Student: What is the target, and where does the binder sit?

Tutor: It is mannose-1-phosphate guanylyltransferase, possibly just one domain of it. The binder, a nanobody, covers several strands and their neighboring loops, where hydrophobic and charged side chains mingle.

Student: Here are the sequences, each numbered sequentially, with no antibody numbering scheme.

Target: MNSTTTKRPWGSFTRFTDNENSTVKLLNINKGEQLSLQYHMKRSEFWRVISGNPEIIIDEQKYDAKEGDEFNVSAESKHRIGAPYDDVVILEISKGDFDENDIVRLEDKYNRV

Starting nanobody: QVKLQESGGGLVQPGGSLRLSCASSVPITSFLLMGWYRQAPGKQRELVAGITVGGQTSYADSVKGRFTISRDDAKNTVFLQMNSLTTEDTAVYYCNAWGYRRGRYRDYWGQGTQVTVSS

Folding the sequences together gives this model.
């Protein structure tokens, strides 16, 4: 997901979408909880950490993130957001074909122990 | 130590079929996800089909209805049945496995097998 920043005399604004279908969500993740590990074939996602210190998995990478950090998650990328330390709020913007059946959940039953 | 070995590629005419196999040196149940990617000349590698350890499948739109991914856990093998092939399916096909191993999430790749669809 590519963003564009436009400057104005009063400051600037950053546009994350431009006349396209998108879904915008706030994710509230309680301390000690995590979302499912998953991927989608057709939808990309943008995340901005609004508050808290999430643990973020994207493919092979793990990030210990903080307020203001931003992430782009390509279609097909395996990803998860967890809140191991505190309550976490994430802004999520999804672009692409939205299809609830496009979500593939990967349970983490075999590789954590 | 993880080894993925593809087989079944080759030359086929449009409308034909091929079945790819990917044999793993370790139990495939140890991965969360296995799949097939392909890369055509001058293009980015793309995910063609995936299958989770629980058996859920996913497909790229370009292959839906023509390709079927399956797994045989007893044989540590994942398959890709490719039907109604077109020249647009010409690519090197790679087996991939993804999971948590040795303290982090890791991708494992086979060396690839060439599929050429040509009249």
């Amino acid at each position: 997901m590519n963003s564009t920043t436009t400057k104005r005399p009063w400051g600037s604004f950053t546009r994350f979408t431009d006349n396209e279908n998108s879904t915008v969500k706030l994710l509230n993740i309680n301390k000690g909880e995590q979302l499912s590990l998953q991927y989608h074939m057709k939808r990309s996602e943008f995340w901005r950490v609004i508050s808290g210190n999430p643990e973020i998995i994207i493919d092979e990478q793990k990030y210990d993130a903080k307020e203001g950090d931003e992430f782009n998650v390509s279609a097909e990328s395996k990803h998860r957001i967890g809140a191991p330390y505190d309550d976490v709020v994430i802004l999520e913007i999804s672009k692409g074909d939205f299809d609830e059946n496009d979500i593939v959940r990967l349970e983490d039953k075999y590789n954590r122990v | 130590q993880v080894k993925l070995q593809e087989s079944g590629g080759g030359l086929v005419q449009p409308g034909g079929s091929l079945r790819l196999s990917c044999a793993s040196s370790v139990p495939i149940t140890s991965f969360l996800l296995m799949g097939w990617y392909r890369q055509a000349p001058g293009k980015q590698r793309e995910l063609v089909a995936g299958i989770t350890v629980g058996g859920q499948t996913s497909y790229a739109d370009s292959v839906k209805g023509r390709f079927t991914i399956s797994r045989d856990d007893a044989k540590n093998t994942v398959f890709l049945q490719m039907n109604s092939l077109t020249t647009e399916d010409t690519a090197v096909y790679y087996c991939n496995a993804w999971g948590y191993r040795r303290g982090r999430y890791r991708d494992y790749w086979g060396q690839g097998t060439q599929v050429t669809v040509s009249s």

Tutor: All the structures and binding outcomes here come from computation, not measurement. The best design so far is the template, against which each new design is judged.

Student: What does S58G in CDR2 do?

Tutor: Predicted binding is reduced. The serine hydrogen-bonds to target Y39 and rests against Y39 and M41. Glycine has no side chain for that job, which may be why no reliable pose emerges.

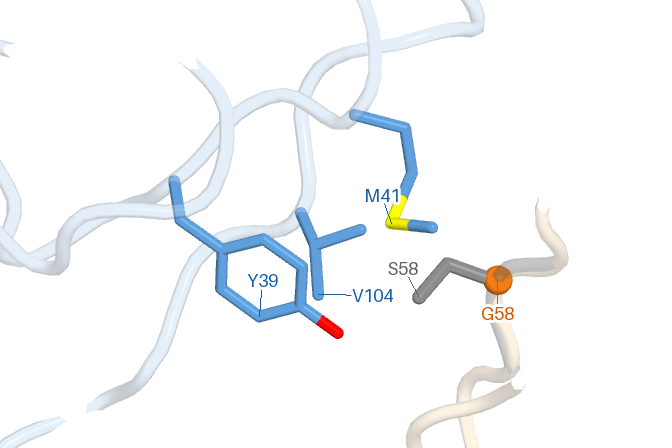
S58G overlaid on the template pose near target Y39, M41 and V104, with the old side chain gray, the new one orange and target residues blue. The close-ups each come from a single predicted structure, whose polar contacts are dashed; a bond that most other predictions lack is treated as absent in the text.

Student: And L33E+G50D, in CDR1 and CDR2?

Tutor: This pair reduces predicted binding. Binder L33 lies against target Y39, K78 and L106, while binder G50 only grazes Y39. Two acids so close together might repel each other, but the variant's placement is uncertain and neither can be blamed alone.

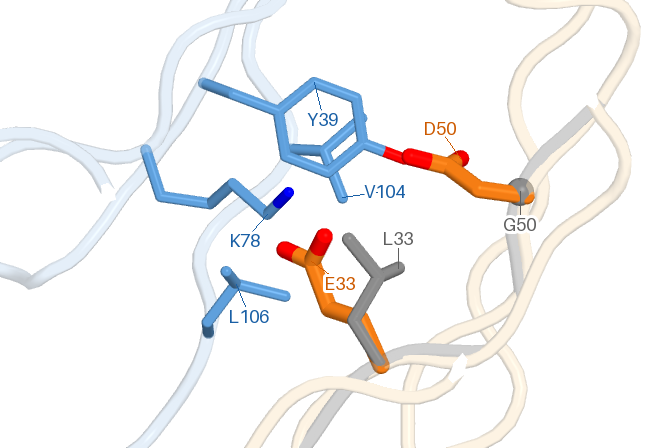
L33E+G50D overlaid on the template pose near target Y39, K78 and L106.

Student: What about V53S in CDR2?

Tutor: Predicted binding is greatly improved, and this becomes the template. Neither valine nor serine keeps a steady contact with the target, so the contacts leave the gain unexplained.

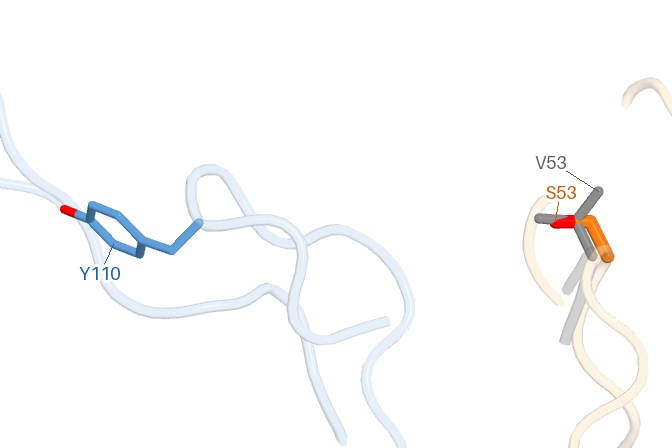
V53S, shown with target Y110.

Student: How does L33V+Q56Y+S58T fare?

Tutor: Predicted binding is sharply reduced, with no dependable pose. The design disturbs binder L33's packing, binder Q56's contact with target V104, and binder S58's hydrogen bond to target Y39. Valine and threonine branch near the backbone and tyrosine is bulky, so fit could suffer at any of them.

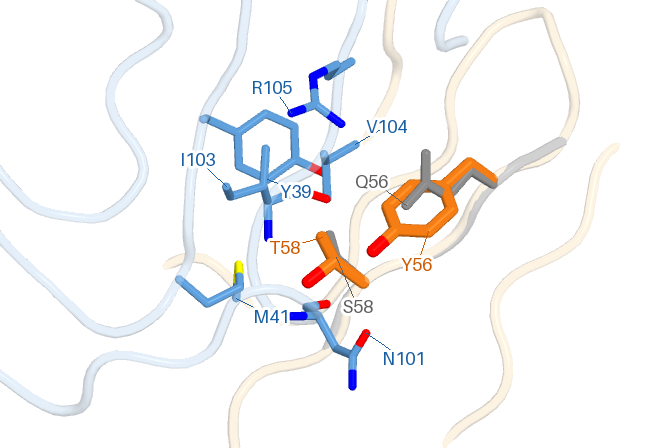
S58T and Q56Y overlaid on the template pose near target Y39, M41 and V104.

Student: What happens with Y105E in CDR3?

Tutor: It strongly reduces predicted binding. The tyrosine covers target L37 and I57 and hydrogen-bonds to target E107. The variant has no settled pose, but glutamate would presumably cover that hydrophobic patch poorly and bring negative charge toward the target's acids.

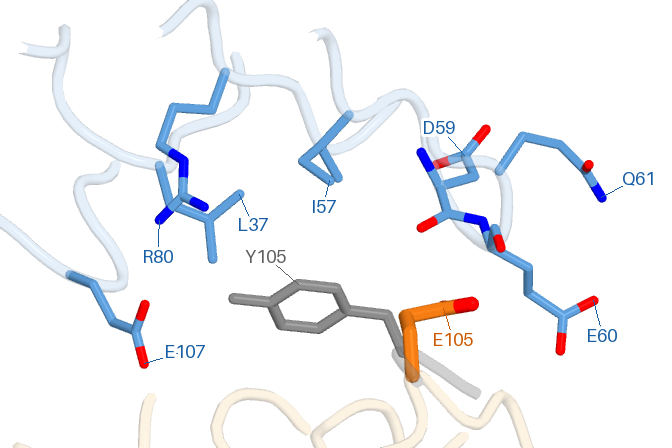
Y105E overlaid on the template pose near target L37, I57 and E107.

Student: And G50K+R104Q, in CDR2 and CDR3?

Tutor: Predicted binding is essentially unchanged, so the template stays. The new lysine packs against target Y39 and hydrogen-bonds to the backbone of target E76, but sits near the like charge of target K78. Glutamine gives up the arginine's bond to the target E60 backbone, and binder L47 loses its backbone bond to E76. Gains and losses may cancel.

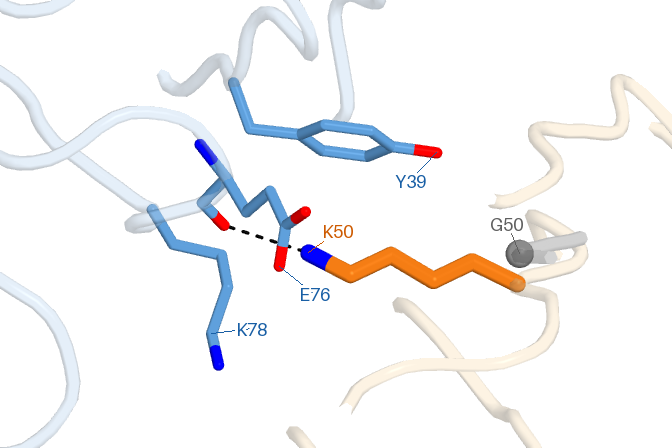
G50K beside target Y39, E76 and K78.

Student: What comes of L32K+D107K, in CDR1 and CDR3?

Tutor: Predicted binding is heavily reduced, and no convincing pose remains. Binder L32 leans on target E107. Binder D107 forms a salt bridge with target K78 and a backbone hydrogen bond with target E60, despite sharing E60's charge. Lysine at binder 107 could repel K78, though its effect is not isolated.

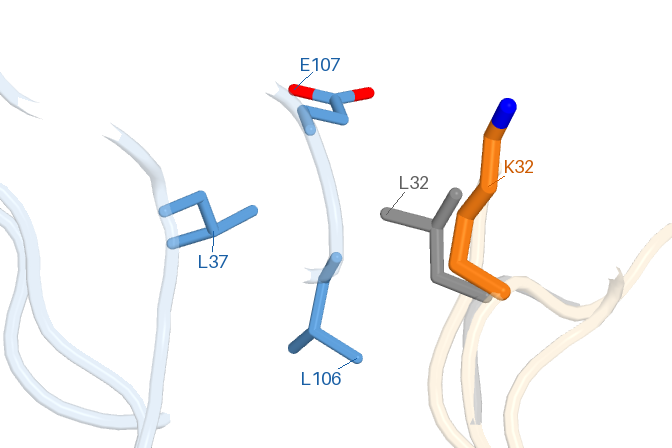
L32K overlaid on the template pose near target L37, L106 and E107.

Student: How about T52S+D107P, in CDR2 and CDR3?

Tutor: Again predicted binding is much reduced, without a trustworthy pose. Serine lacks a methyl group of the threonine that rests on target L106. Proline constrains the backbone and has no amide hydrogen, so it might disrupt the backbone bond to target E60.

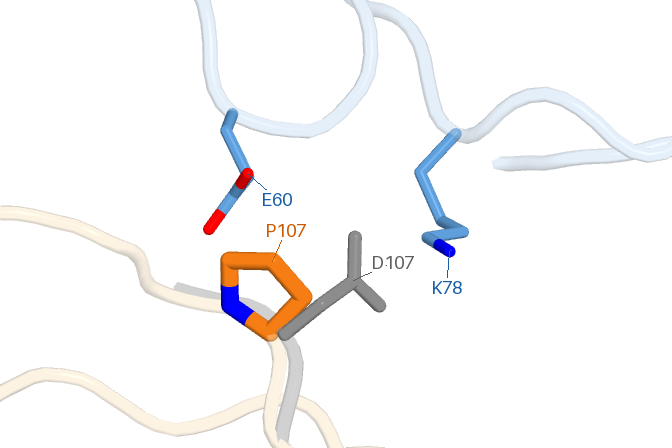
D107P overlaid on the template pose near target E60 and K78.

Student: What does L33D+D107N give?

Tutor: Predicted binding is improved, and both substitutions enter the template. Binder D33 gives up leucine's packing on target Y39, stays against target K78 and L106, and forms a salt bridge with K78. Binder N107 loses the aspartate's bridge to K78 but keeps the backbone bond to target E60, now without a like charge. Plausibly the pair helps by giving K78 a new partner while easing repulsion at E60.

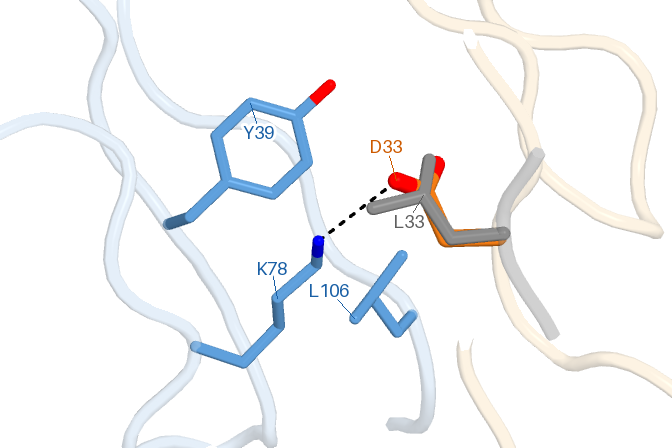
L33D beside target Y39, K78 and L106.

Student: And W98E in CDR3?

Tutor: Predicted binding is severely reduced. The tryptophan spans target L37, D59, K78 and L106 and hydrogen-bonds to the D59 backbone. No clear pose is found for glutamate, which probably leaves that surface uncovered and puts an acid near target D59 and E60.

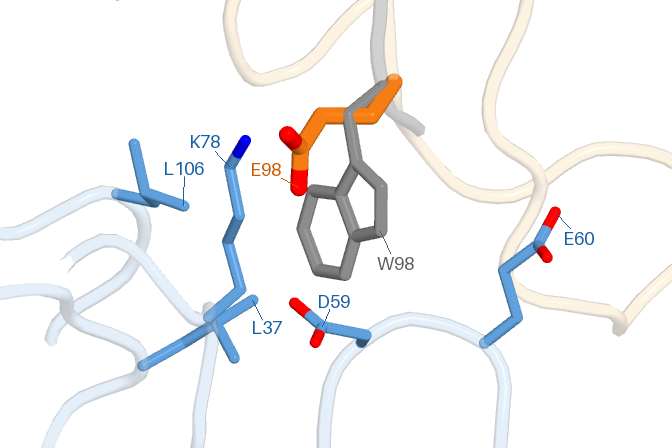
W98E overlaid on the template pose near target L37, D59, K78 and L106.

Student: What about T52K+Y105T?

Tutor: These substitutions reduce predicted binding steeply and leave the placement unresolved. A long, charged side chain replaces the threonine on target L106, and a small one replaces the ring over target L37 and I57. Losing that ring is a likely contributor, given Y105E, but the lysine may matter too.

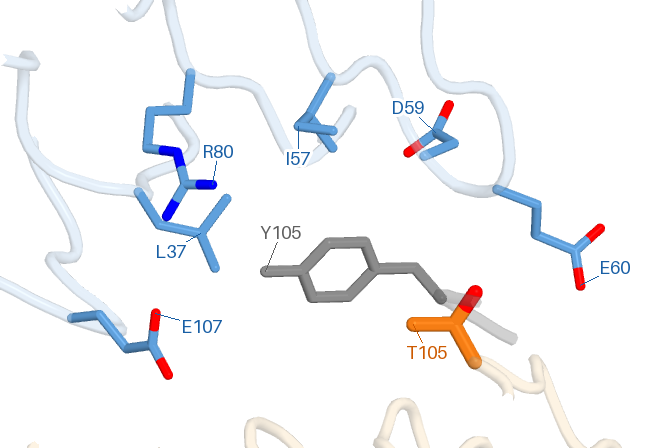
Y105T overlaid on the template pose near target L37, I57 and E107.

Student: How does D33A+W98Y compare?

Tutor: Predicted binding is about unchanged, and neither substitution is kept. Alanine still touches target L106 but loses the salt bridge to target K78. Tyrosine retains the tryptophan's contacts except with target L37. Meanwhile binder Y37, in the framework, gains a hydrogen bond to K78, and binder Y105 bonds to target R80 and E107. These may compensate, so the bridge appears dispensable in this setting.

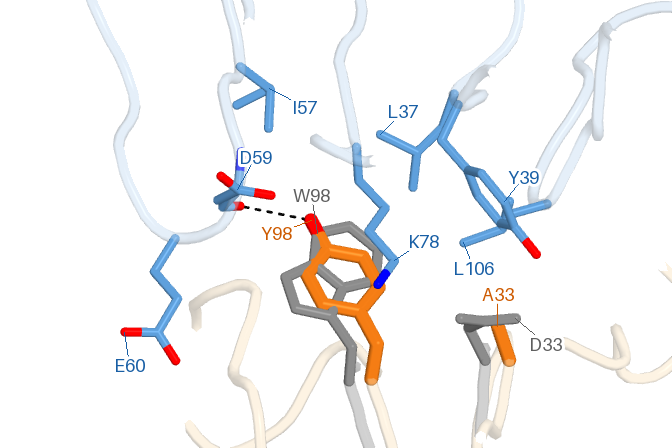
D33A+W98Y among target L37, D59, K78 and L106.

Student: What happens with I51A+T52S+S58G, all in CDR2?

Tutor: Predicted binding is improved, making this the template. Alanine brushes target Y39, which isoleucine does not steadily reach. Serine only skims target V104, R105 and L106, and glycine gives up the hydrogen bond to Y39, lightly touching target M41 and V104. Binder Q56 stops packing on V104. However, binder D33 now packs against and hydrogen-bonds to Y39, and binder Y37 bonds to target K78.

Smaller side chains may let the surfaces settle differently. S58G alone reduces predicted binding in the starting nanobody, so context evidently matters, and no single substitution earns the credit.

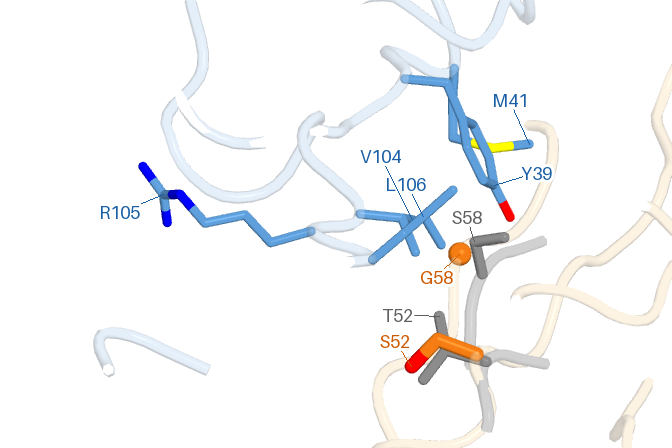
S58G and T52S near target Y39, M41, V104 and L106.

Student: And G58E?

Tutor: Predicted binding is drastically reduced, with no credible pose. Glycine sits just off target M41 and V104, and a longer, charged side chain probably fits badly between these hydrophobic residues.

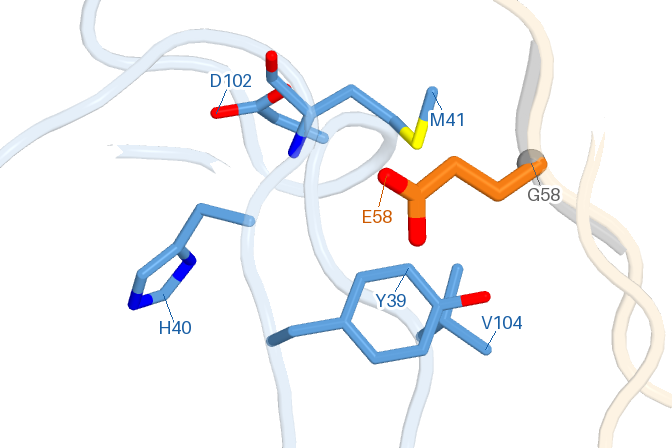
G58E overlaid on the template pose near target Y39, M41 and V104.

Student: What does L32R+Y59F+N107L do, with a substitution in each CDR?

Tutor: It reduces predicted binding markedly. Arginine trades leucine's faint contacts for a salt bridge with target E107. Phenylalanine grazes target M41 as tyrosine does, and the new leucine preserves asparagine's contacts with target E60. Yet binder Y37 loses its bond to target K78, and binder Y105 comes off target L37. Those losses may outweigh the added bridge.

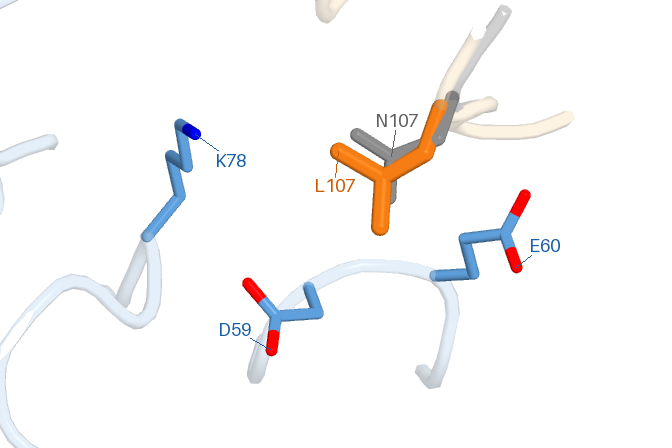
N107L beside target D59, E60 and K78.

Student: And D33F+T57I+Y59L?

Tutor: Predicted binding is reduced. Phenylalanine packs on target Y39, K78 and L106, but cannot make aspartate's hydrogen bond to Y39 or salt bridge to K78. In CDR2, binder positions 57 and 59 still only brush target V104 and M41, respectively, while binder S52 gains packing on L106. The lost polar bonds are a plausible cause, though not an isolated one.

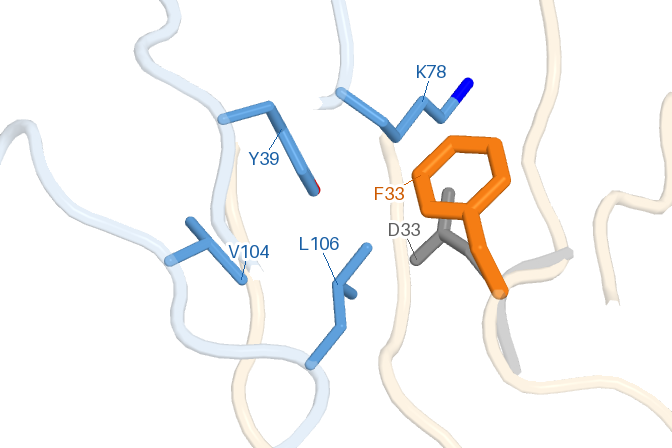
D33F beside target Y39, K78 and L106.

Student: Which design is best overall?

Tutor: The one carrying L33D+I51A+T52S+V53S+S58G+D107N. Its predicted binding is greatly improved over the start, although confidence in the modelled interface is only moderate.

Final nanobody: QVKLQESGGGLVQPGGSLRLSCASSVPITSFLDMGWYRQAPGKQRELVAGASSGGQTGYADSVKGRFTISRDDAKNTVFLQMNSLTTEDTAVYYCNAWGYRRGRYRNYWGQGTQVTVSS

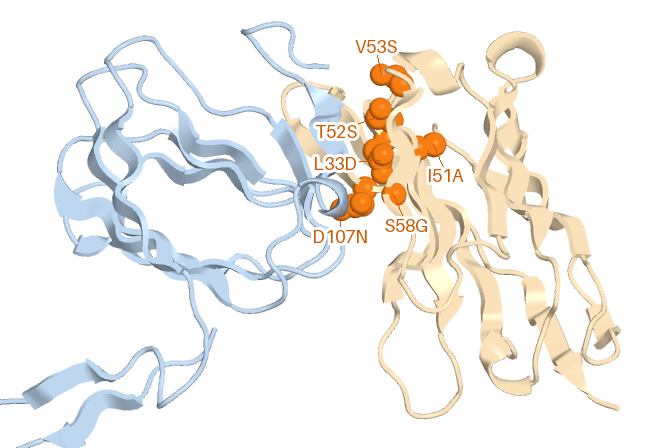
The final complex, with the target pale blue, the binder pale orange and side chains that differ from the start as orange spheres.

Student: So what does this target want from a binder?

Tutor: The predictions favor aromatic rings in CDR3: tryptophan at binder 98 over target L37, D59, K78 and L106, and tyrosine at binder 105 over target L37 and I57. Tyrosine at 98 seems tolerable, at least alongside D33A.

They also favor polar partners around those rings. Binder D33 engages target Y39 and K78, binder Y37 bonds to K78, and neutral binder N107 holds target E60, which also forms a salt bridge with binder R104. In the framework, binder L47 covers target Y39, M41 and E76, and binder D61 pairs with target K42. In CDR2, binder Q56 bonds to the backbone of target R105, and the preference is for serine at binder 53 and small residues at 51, 52 and 58 taken together.

The predictions disfavor glutamate at binder 58, 98 or 105. Designs with a positive residue at binder 32, or lysine, proline or leucine at binder 107, also fare poorly, though those substitutions only appear in combination.